Sequence variants of a minibinder against cytochrome c5

The starting design is a helical minibinder of 72 residues that rests its first two helices against cytochrome c5 from Gammaproteobacteria. All structures here are predicted, and every binding outcome is calculated from their interfaces rather than measured.

Target sequence: MKISAYPSIAVVAILLSACSESPEQVALEQGKAIWEGTCAVCHAQGLAGSPPIGNKKMWAKRIEKGLPVLFEHAKNGFSGETGLMPPRGGNEDLTDHQVELAVKYMVSQSQ

Starting design: DRIVREARERFQQMARAILEATKNFSPEERRARRRKYLKPIEGMRKTMAKKYGKEEELKREFEEVARKMLGL

Co-folded model of the target and the binder:
Amino acid sequence: MKISAYPSIAVVAILLSACSESPEQVALEQGKAIWEGTCAVCHAQGLAGSPPIGNKKMWAKRIEKGLPVLFEHAKNGFSGETGLMPPRGGNEDLTDHQVELAVKYMVSQSQ
Amino acid sequence: DRIVREARERFQQMARAILEATKNFSPEERRARRRKYLKPIEGMRKTMAKKYGKEEELKREFEEVARKMLGL
């Protein structure tokens, strides 16, 4: 009969839902690409006094300061006890939004 | 000069990380990626020059690391 021929609307909906990404996930993927293209030179291994991505201990105190502070330091540069961070990781072509996306990505990997 | 030596050491550390990150690419891909990764090193040079002066000496050290270590 006709019922068995089209059971798939619910199954298709479930599969489509499993493939969709939230706006947060899209932003983190964009931040990852930006990080790989610029920030990773220092933040992949922790060079020049930078906290390496994924190091929860070194990132904890920085995250405690809050995202607005981290954004400001990344955009404008920062001189701290452990080193200097160039504005925008040295890539002047990055917009404020792109810098913020890269920071969010590093935080997401380091908490 | 201590500031100039410190800058050279930082540029060399960053260049060594770039060499390691690019060692398994083709020669053409390595050169393109290394040129892209100069921006962080140049940013460090500019930041140190703003803080400590020594603009011409730091520019010279940056150019030497780019040429001698990265082939640029």
């Amino acid at each position: 009969m006709k019922i068995s021929a089209y059971p798939s609307i619910a199954v298709v909906a479930i599969l489509l839902s499993a493939c969709s990404e939230s706006p947060e996930q899209v932003a983190l993927e964009q931040g990852k690409a930006i990080w790989e293209g610029t920030c990773a030179v220092c933040h992949a291994q922790g060079l020049a006094g930078s906290p390496p991505i994924g190091n929860k201990k070194m990132w904890a105190k920085r995250i405690e300061k809050g995202l607005p502070v981290l954004f400001e330091h990344a955009k404008n540069g920062f001189s701290g006890e452990t080193g200097l961070m160039p504005p925008r990781g040295g890539n002047e072509d990055l917009t404020d939004h792109q810098v913020e996306l890269a920071v969010k990505y590093m935080v997401s990997q380091s908490q | 000069d201590r500031i100039v030596r410190e800058a050279r050491e930082r540029f060399q550390q960053m260049a060594r990380a770039i060499l390691e990150a690019t060692k398994n690419f083709s020669p053409e891909e390595r050169r393109a990626r290394r040129r892209k990764y100069l921006k962080p090193i140049e940013g460090m040079r500019k930041t140190m020059a703003k803080k400590y002066g020594k603009e011409e000496e730091l520019k010279r050290e940056f150019e030497e690391v780019a040429r001698k270590m990265l082939g640029l």

Binder Met14 and Ile18 on helix 1, with Tyr37 and Pro40 on helix 2, surround Val41 in a helical part of the target. Binder Met44 and Thr47 lie against target Leu84, on a strand. Binder Lys39 and Lys46 form salt bridges with target loop residues Asp93 and Glu92, respectively, and binder Lys51 hydrogen-bonds to target Ser79. All mutations are in the binder, and each variant is built on and compared with the current lead, the best design so far.

(1) Proline 40, which contacts target Thr38 and Val41, is mutated to threonine. The variant scores below the starting design and is dropped. It has no reliable pose, so contacts cannot explain the result.

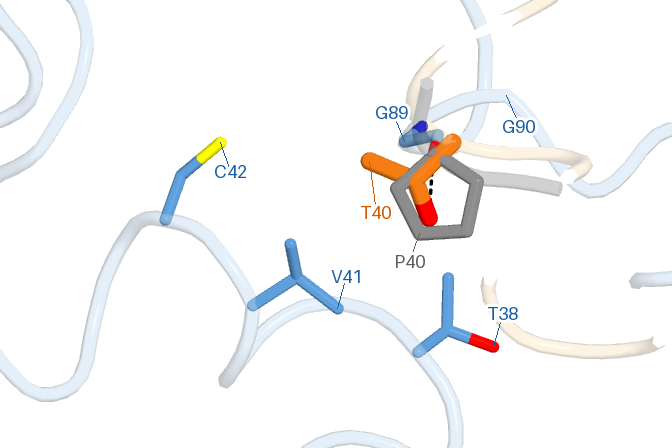
Proline 40 to threonine near target Thr38 and Val41, with the old side chain gray, the new one orange and target residues blue. The close-ups each come from a single predicted structure, whose polar contacts are dashed; only those that persist from model to model count as bonds in the text.

(2) Arginine 10 to leucine on helix 1 is paired with lysine 36 to tyrosine on helix 2. The arginine grazes target Leu84, and the lysine has no steady partner. Predicted affinity is much higher, and this variant becomes the current lead. Leu10 meets target Ala48, while Tyr36 lies against target Gly37 and hydrogen-bonds to target Asn91. Binder Gln13 also gains target Leu47. Replacing flexible, underused charges with nonpolar surface probably helps, though neither mutation is isolated.

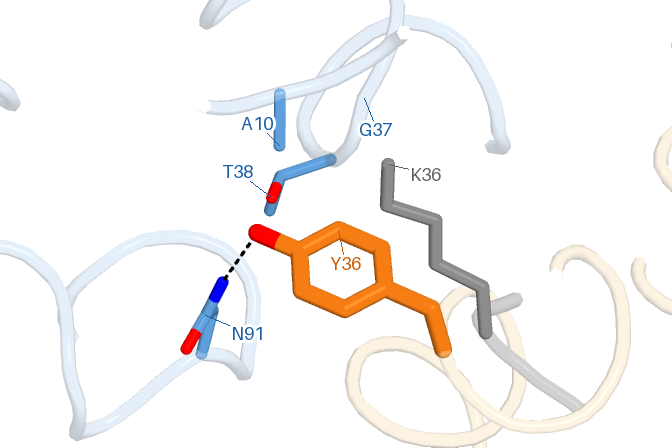
Lysine 36 to tyrosine, with target Gly37, Thr38 and Asn91.

(3) Methionine 14, lying against target Val41, Cys42 and Leu47, is changed to glutamine. The calculation strongly disfavors the variant and cannot place it with confidence. Glutamine is similar in length, so the likely problem is a polar amide in a hydrophobic patch.

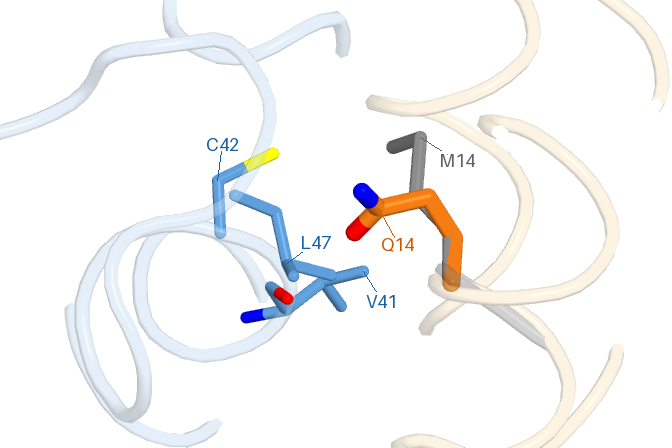
Methionine 14 to glutamine, laid onto the earlier pose beside target Val41, Cys42 and Leu47.

(4) Helix 2 receives arginine 33 to tyrosine and lysine 39 to methionine. Arg33 has no stable target contact, whereas Lys39 touches target Asn91 and pairs with Asp93. The result is a predicted loss. Tyr33 stays unengaged, and Met39 keeps the asparagine contact but cannot form the salt bridge, which plausibly accounts for the decline.

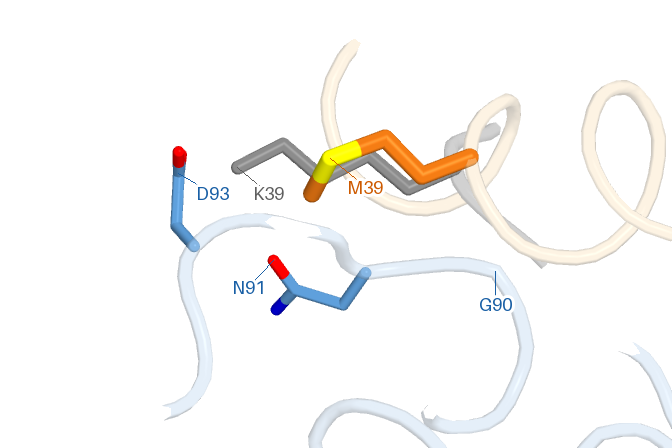
Lysine 39 to methionine, with target Gly90, Asn91 and Asp93.

(5) Arginine 33, still without a steady partner, is mutated alone to tryptophan. Predicted affinity is about the same, and the current lead stands. The ring only brushes target Gly37. Tolerance of an aromatic here suggests that position 39 caused the previous loss.

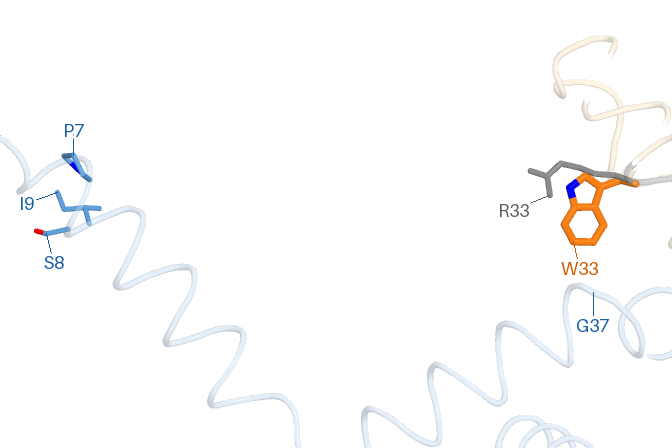
Arginine 33 to tryptophan, with target Pro7, Ser8, Ile9 and Gly37.

(6) Tyrosine 37 to phenylalanine is combined with proline 40 to glutamine. Tyr37 hydrogen-bonds to the backbone of target Glu36 and covers Gly37 and Val41, while Pro40 contacts target Thr38 and Val41. The variant scores far below the current lead. Phe37 retains only target Val41, and Gln40 hardly reaches target Gly37. The binder shifts, bringing helix 1 to target Ser79 and Pro86 while its Gln13, Ile18 and Tyr36 lose packing. Either the missing hydroxyl or the longer side chain at 40 could be responsible.

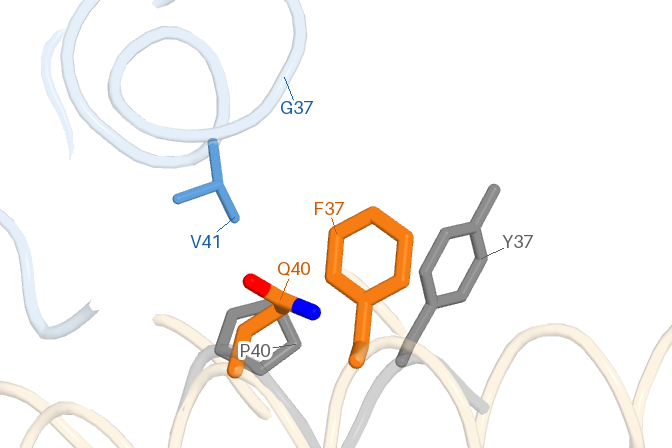
Tyrosine 37 to phenylalanine and proline 40 to glutamine near target Gly37 and Val41, with the old binder laid onto the new pose.

(7) Proline 40, seated on target Thr38 and Val41, is changed to leucine. By the model, this variant is less likely to bind. Leu40 keeps target Thr38 but trades Val41 for Gly90 and Asn91, and the pose shifts, costing binder Tyr36 its packing and hydrogen bond. Leucine may be too bulky for the original seat.

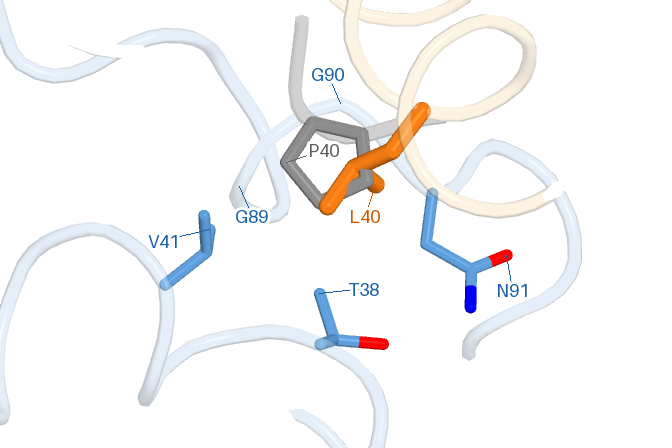
Proline 40 to leucine, with target Thr38, Val41, Gly90 and Asn91.

(8) Proline 40 to threonine returns alongside threonine 47 to phenylalanine, also on helix 2. Pro40 contacts target Thr38 and Val41, and Thr47 now only skims target Leu84, Pro86 and Pro87. The pair is favored by the calculation and carried forward. Thr40 preserves the proline's contacts, while Phe47 spreads across target Gly77, Phe78 and Leu84 through Pro87. Binder Lys51 also gains target Leu84. The ring's broad nonpolar face probably supplies the gain, since Thr40 alone was disfavored, although in an earlier background.

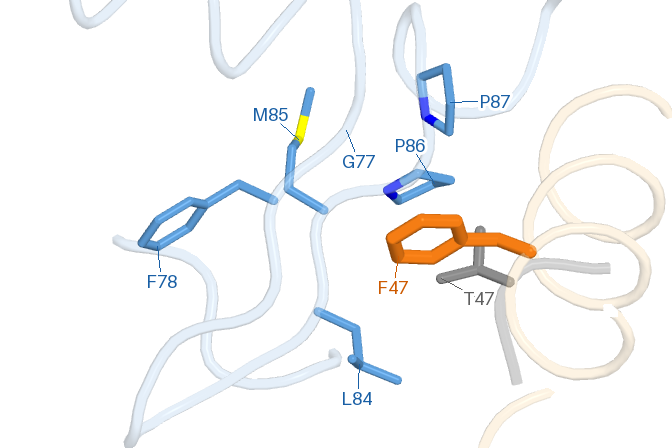
Threonine 47 to phenylalanine, with target Gly77, Phe78 and Leu84 through Pro87.

(9) Helix 2 takes tyrosine 37 to tryptophan, methionine 44 to tyrosine and lysine 51 to isoleucine. Tyr37 contacts target Glu36, Gly37 and Val41, Met44 touches target Leu84 and Pro86, and Lys51 reaches target Ser79 and Leu84. Predicted affinity is much lower. Both new aromatics hydrogen-bond to the target backbone, but Ile51 gives up target Ser79, and binder Gln13, Lys39 and Thr40 lose packing. The larger rings may disturb the fit more than their hydrogen bonds repay.

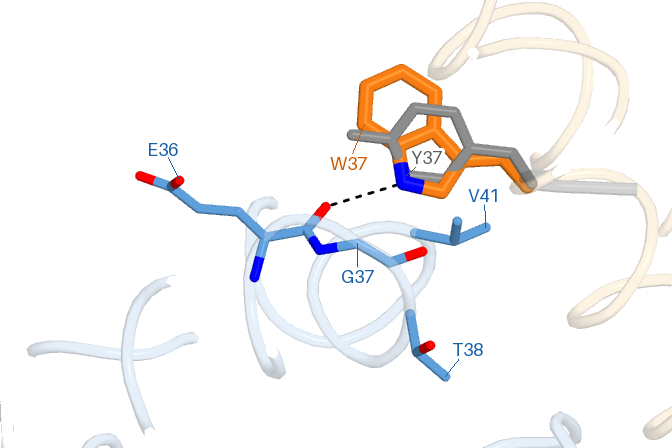
Tyrosine 37 to tryptophan, with target Glu36, Gly37 and Val41.

(10) Methionine 44, spanning target Leu84 and Pro86, is mutated alone to isoleucine. A large predicted loss follows. Ile44 reaches only target Pro86, and binder Thr40 loses target Thr38. The site appears to suit a long, flexible side chain better than a shorter, branched one.

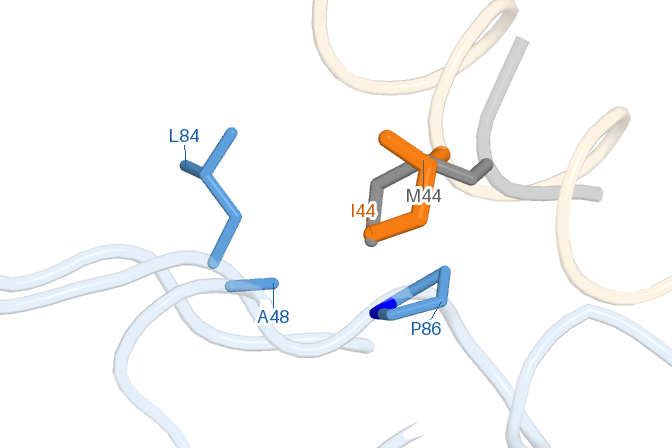
Methionine 44 to isoleucine, with target Ala48, Leu84 and Pro86.

(11) This variant combines leucine 10 to phenylalanine, phenylalanine 47 to methionine and tyrosine 52 to glutamine. Leu10 touches target Ala48, Phe47 covers the patch around target Phe78 and Pro86, and Tyr52 on helix 2 grazes target Leu84. The combination is strongly disfavored. No dependable pose emerges, so removal of the ring at 47 is only one candidate cause.

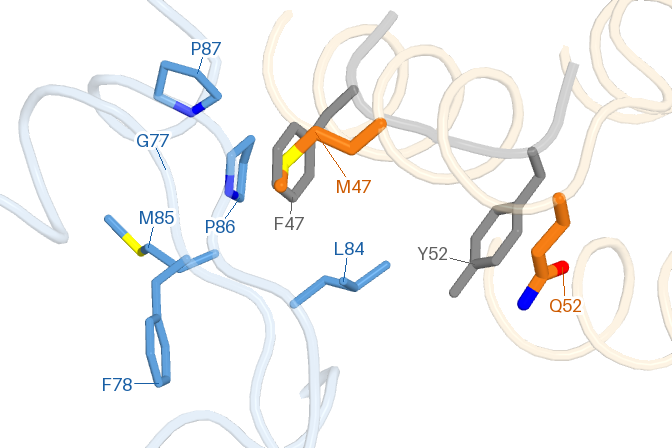
Phenylalanine 47 to methionine and tyrosine 52 to glutamine, with target Phe78, Leu84 and Pro86.

(12) Alanine 21 on helix 1, which has no lasting target contact, is changed to leucine. The variant scores above the current lead and replaces it. Leu21 reaches target Ala40 and Val41, and binder Ala17 also settles against that valine. The longer side chain probably extends the hydrophobic cluster over surface that alanine could not reach.

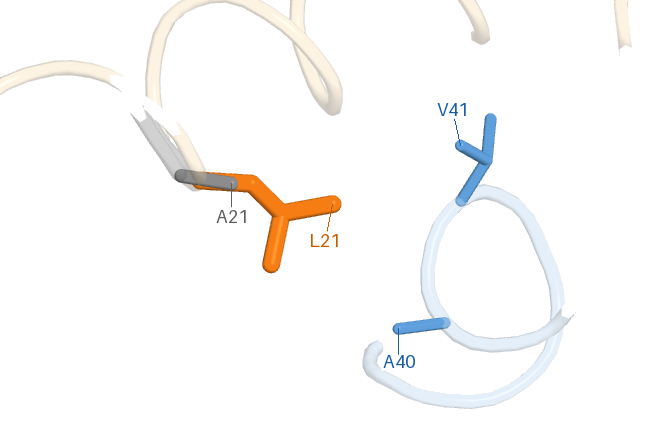
Alanine 21 to leucine, with target Ala40 and Val41.

(13) Tyrosine 37 to lysine is joined by arginine 45 to tyrosine on helix 2 and glutamate 64 to lysine on helix 3. Of these, only Tyr37 engages the target, at Glu36, Gly37 and Val41. Predicted affinity is higher, and all three mutations are kept. Lys37 retains the backbone hydrogen bond to target Glu36 and lies along Gly37 and Val41, while binder Tyr45 and Lys64 make no steady contact. A positive charge near the target glutamate may help, but the contacts do not explain the gain.

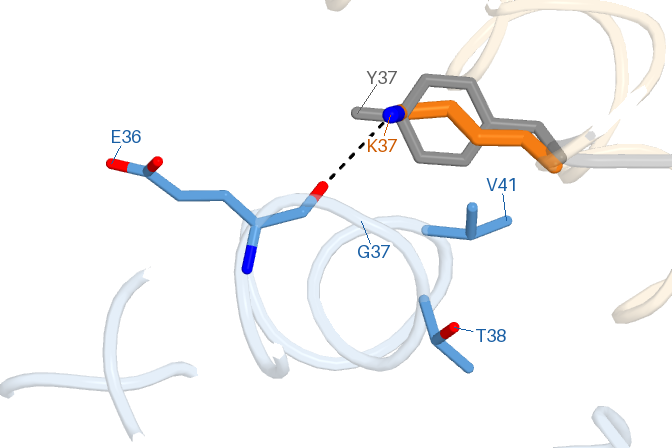
Tyrosine 37 to lysine, with target Glu36, Gly37 and Val41.

(14) The mutations are alanine 17 to valine, threonine 40 to arginine and phenylalanine 47 to isoleucine. Ala17 on helix 1 lightly touches target Val41, Gln45 and Leu47, Thr40 sits on target Thr38 and Val41, and Phe47 covers the patch around target Pro86. The modelled variant is far less likely to bind. Val17 meets target Val41 and Arg40 hydrogen-bonds to target Gly37 and Thr38, but Ile47 retains only target Pro86, and binder Lys51 loses its packing. Lost aromatic coverage is a likely cause, perhaps compounded by bulk at 40.

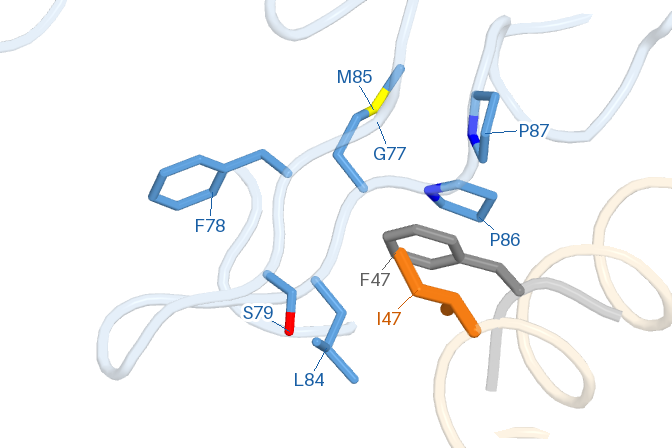
Phenylalanine 47 to isoleucine, with target Phe78, Ser79, Leu84 and Pro86.

(15) Alanine 32 to lysine accompanies lysine 37 to leucine on helix 2. Ala32 has no steady partner, while Lys37 contacts target Gly37, Val41 and the Glu36 backbone. The variant scores below the current lead. Lys32 remains unengaged, and Leu37 keeps the packing without the hydrogen bond, suggesting that a donor is useful here.

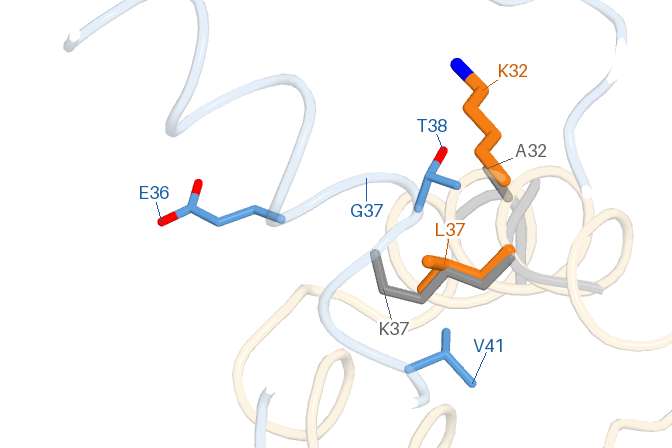
Lysine 37 to leucine and alanine 32 to lysine, with target Glu36, Gly37 and Val41.

(16) Lysine 39, which touches target Asn91 and pairs with Asp93, is mutated to arginine. The prediction is essentially unchanged, and lysine stays. Arg39 keeps both interactions and adds a hydrogen bond to target Asn91. The positive charge seems to matter more than the group carrying it.

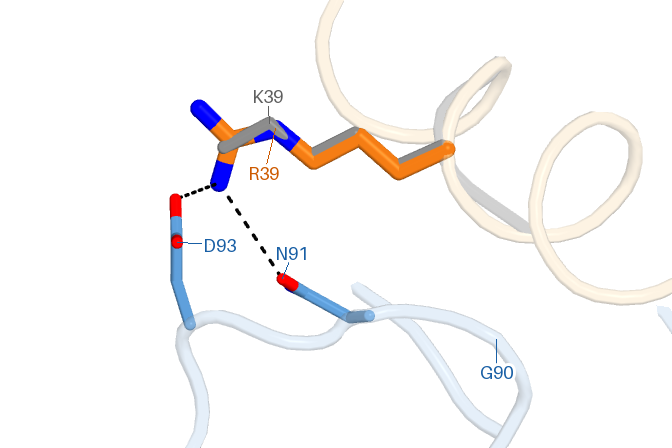
Lysine 39 to arginine, with target Gly90, Asn91 and Asp93.

(17) Threonine 40 to isoleucine is paired with methionine 44 to phenylalanine. Thr40 contacts target Thr38 and Val41, and Met44 contacts target Leu84 and Pro86. The predicted loss is large. Those contacts persist, and Phe44 adds target Cys42 and Ala48, but binder Lys39, Phe47 and Lys51 each lose some packing. A rigid ring at 44 may push its neighbors away from the target, although Ile40 could also contribute.

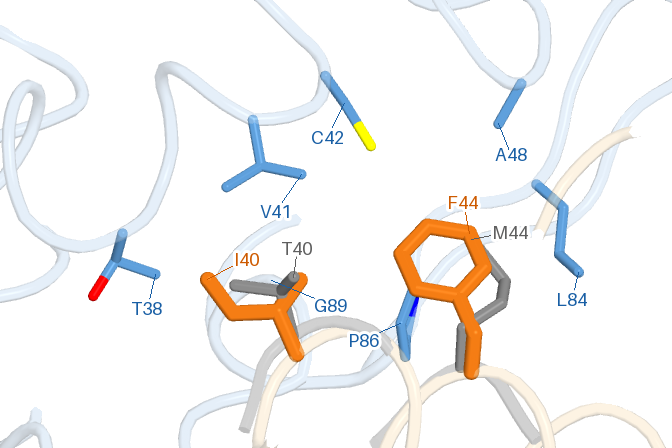
Methionine 44 to phenylalanine and threonine 40 to isoleucine, with target Thr38, Val41, Leu84 and Pro86.

(18) This variant carries glutamine 13 to leucine, lysine 37 to threonine and threonine 40 to leucine. Gln13 on helix 1 touches target Leu47, Lys37 contacts target Glu36, Gly37 and Val41, and Thr40 contacts target Thr38 and Val41. The calculation strongly disfavors it. Leu13 keeps its partner, but Thr37 loses the backbone hydrogen bond, and Leu40 extends to target Gly90 and Asn91. Binder Tyr36 gains contacts while Ile18, Lys39 and Met44 lose some. Too little reach at 37 and too much bulk at 40 would fit the earlier variants.

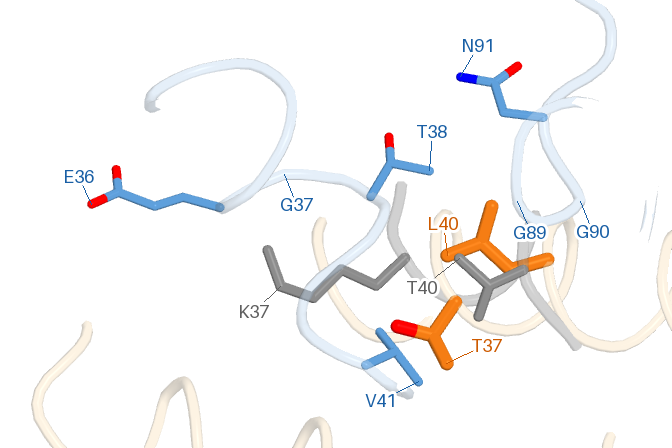
Threonine 40 to leucine and lysine 37 to threonine, with target Glu36, Thr38, Val41 and Asn91.

Variant 13 is the best design overall, scoring far above the start with a confidently predicted interface. It differs from the start by Leu10, Leu21, Tyr36, Lys37, Thr40, Tyr45, Phe47 and Lys64.

Final design: DRIVREARELFQQMARAILELTKNFSPEERRARRRYKLKTIEGMYKFMAKKYGKEEELKREFEKVARKMLGL

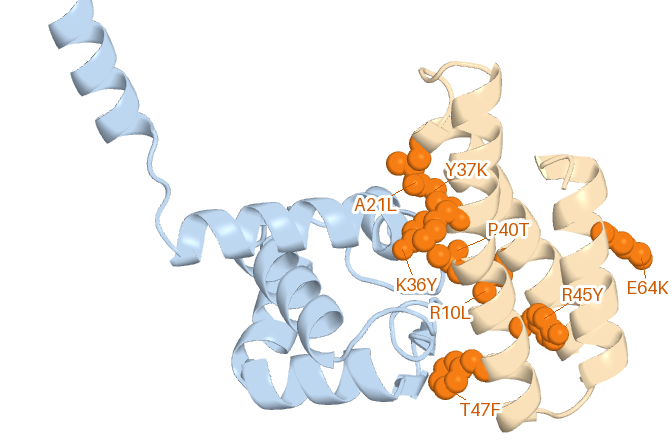
The final complex, with the target pale blue, the binder pale orange and side chains that differ from the start as orange spheres.

The predictions favor a binder that covers two largely nonpolar patches. Around target Val41, they favor hydrophobic side chains on helix 1, namely Met14, Ile18 and Leu21, with Leu10 nearby on target Ala48 and a compact threonine or proline at binder position 40. Around target Leu84 and Pro86, they favor flexible methionine at binder position 44 and, by inference from combined mutations, an aromatic ring at 47.

Polar contacts complete the favored interface: Tyr36 to target Asn91, a long hydrogen-bond donor at 37 to the target Glu36 backbone, lysine or arginine at 39 to target Asp93, and Lys51 to target Ser79. The calculations argue against a polar residue at binder position 14, bulk at 40 and branching at 44. Less directly, they disfavor rings at 44 and removal of the donor at 37, the charge at 39 or the ring at 47. New contacts tend to bring a predicted gain only when the existing interface stays largely intact.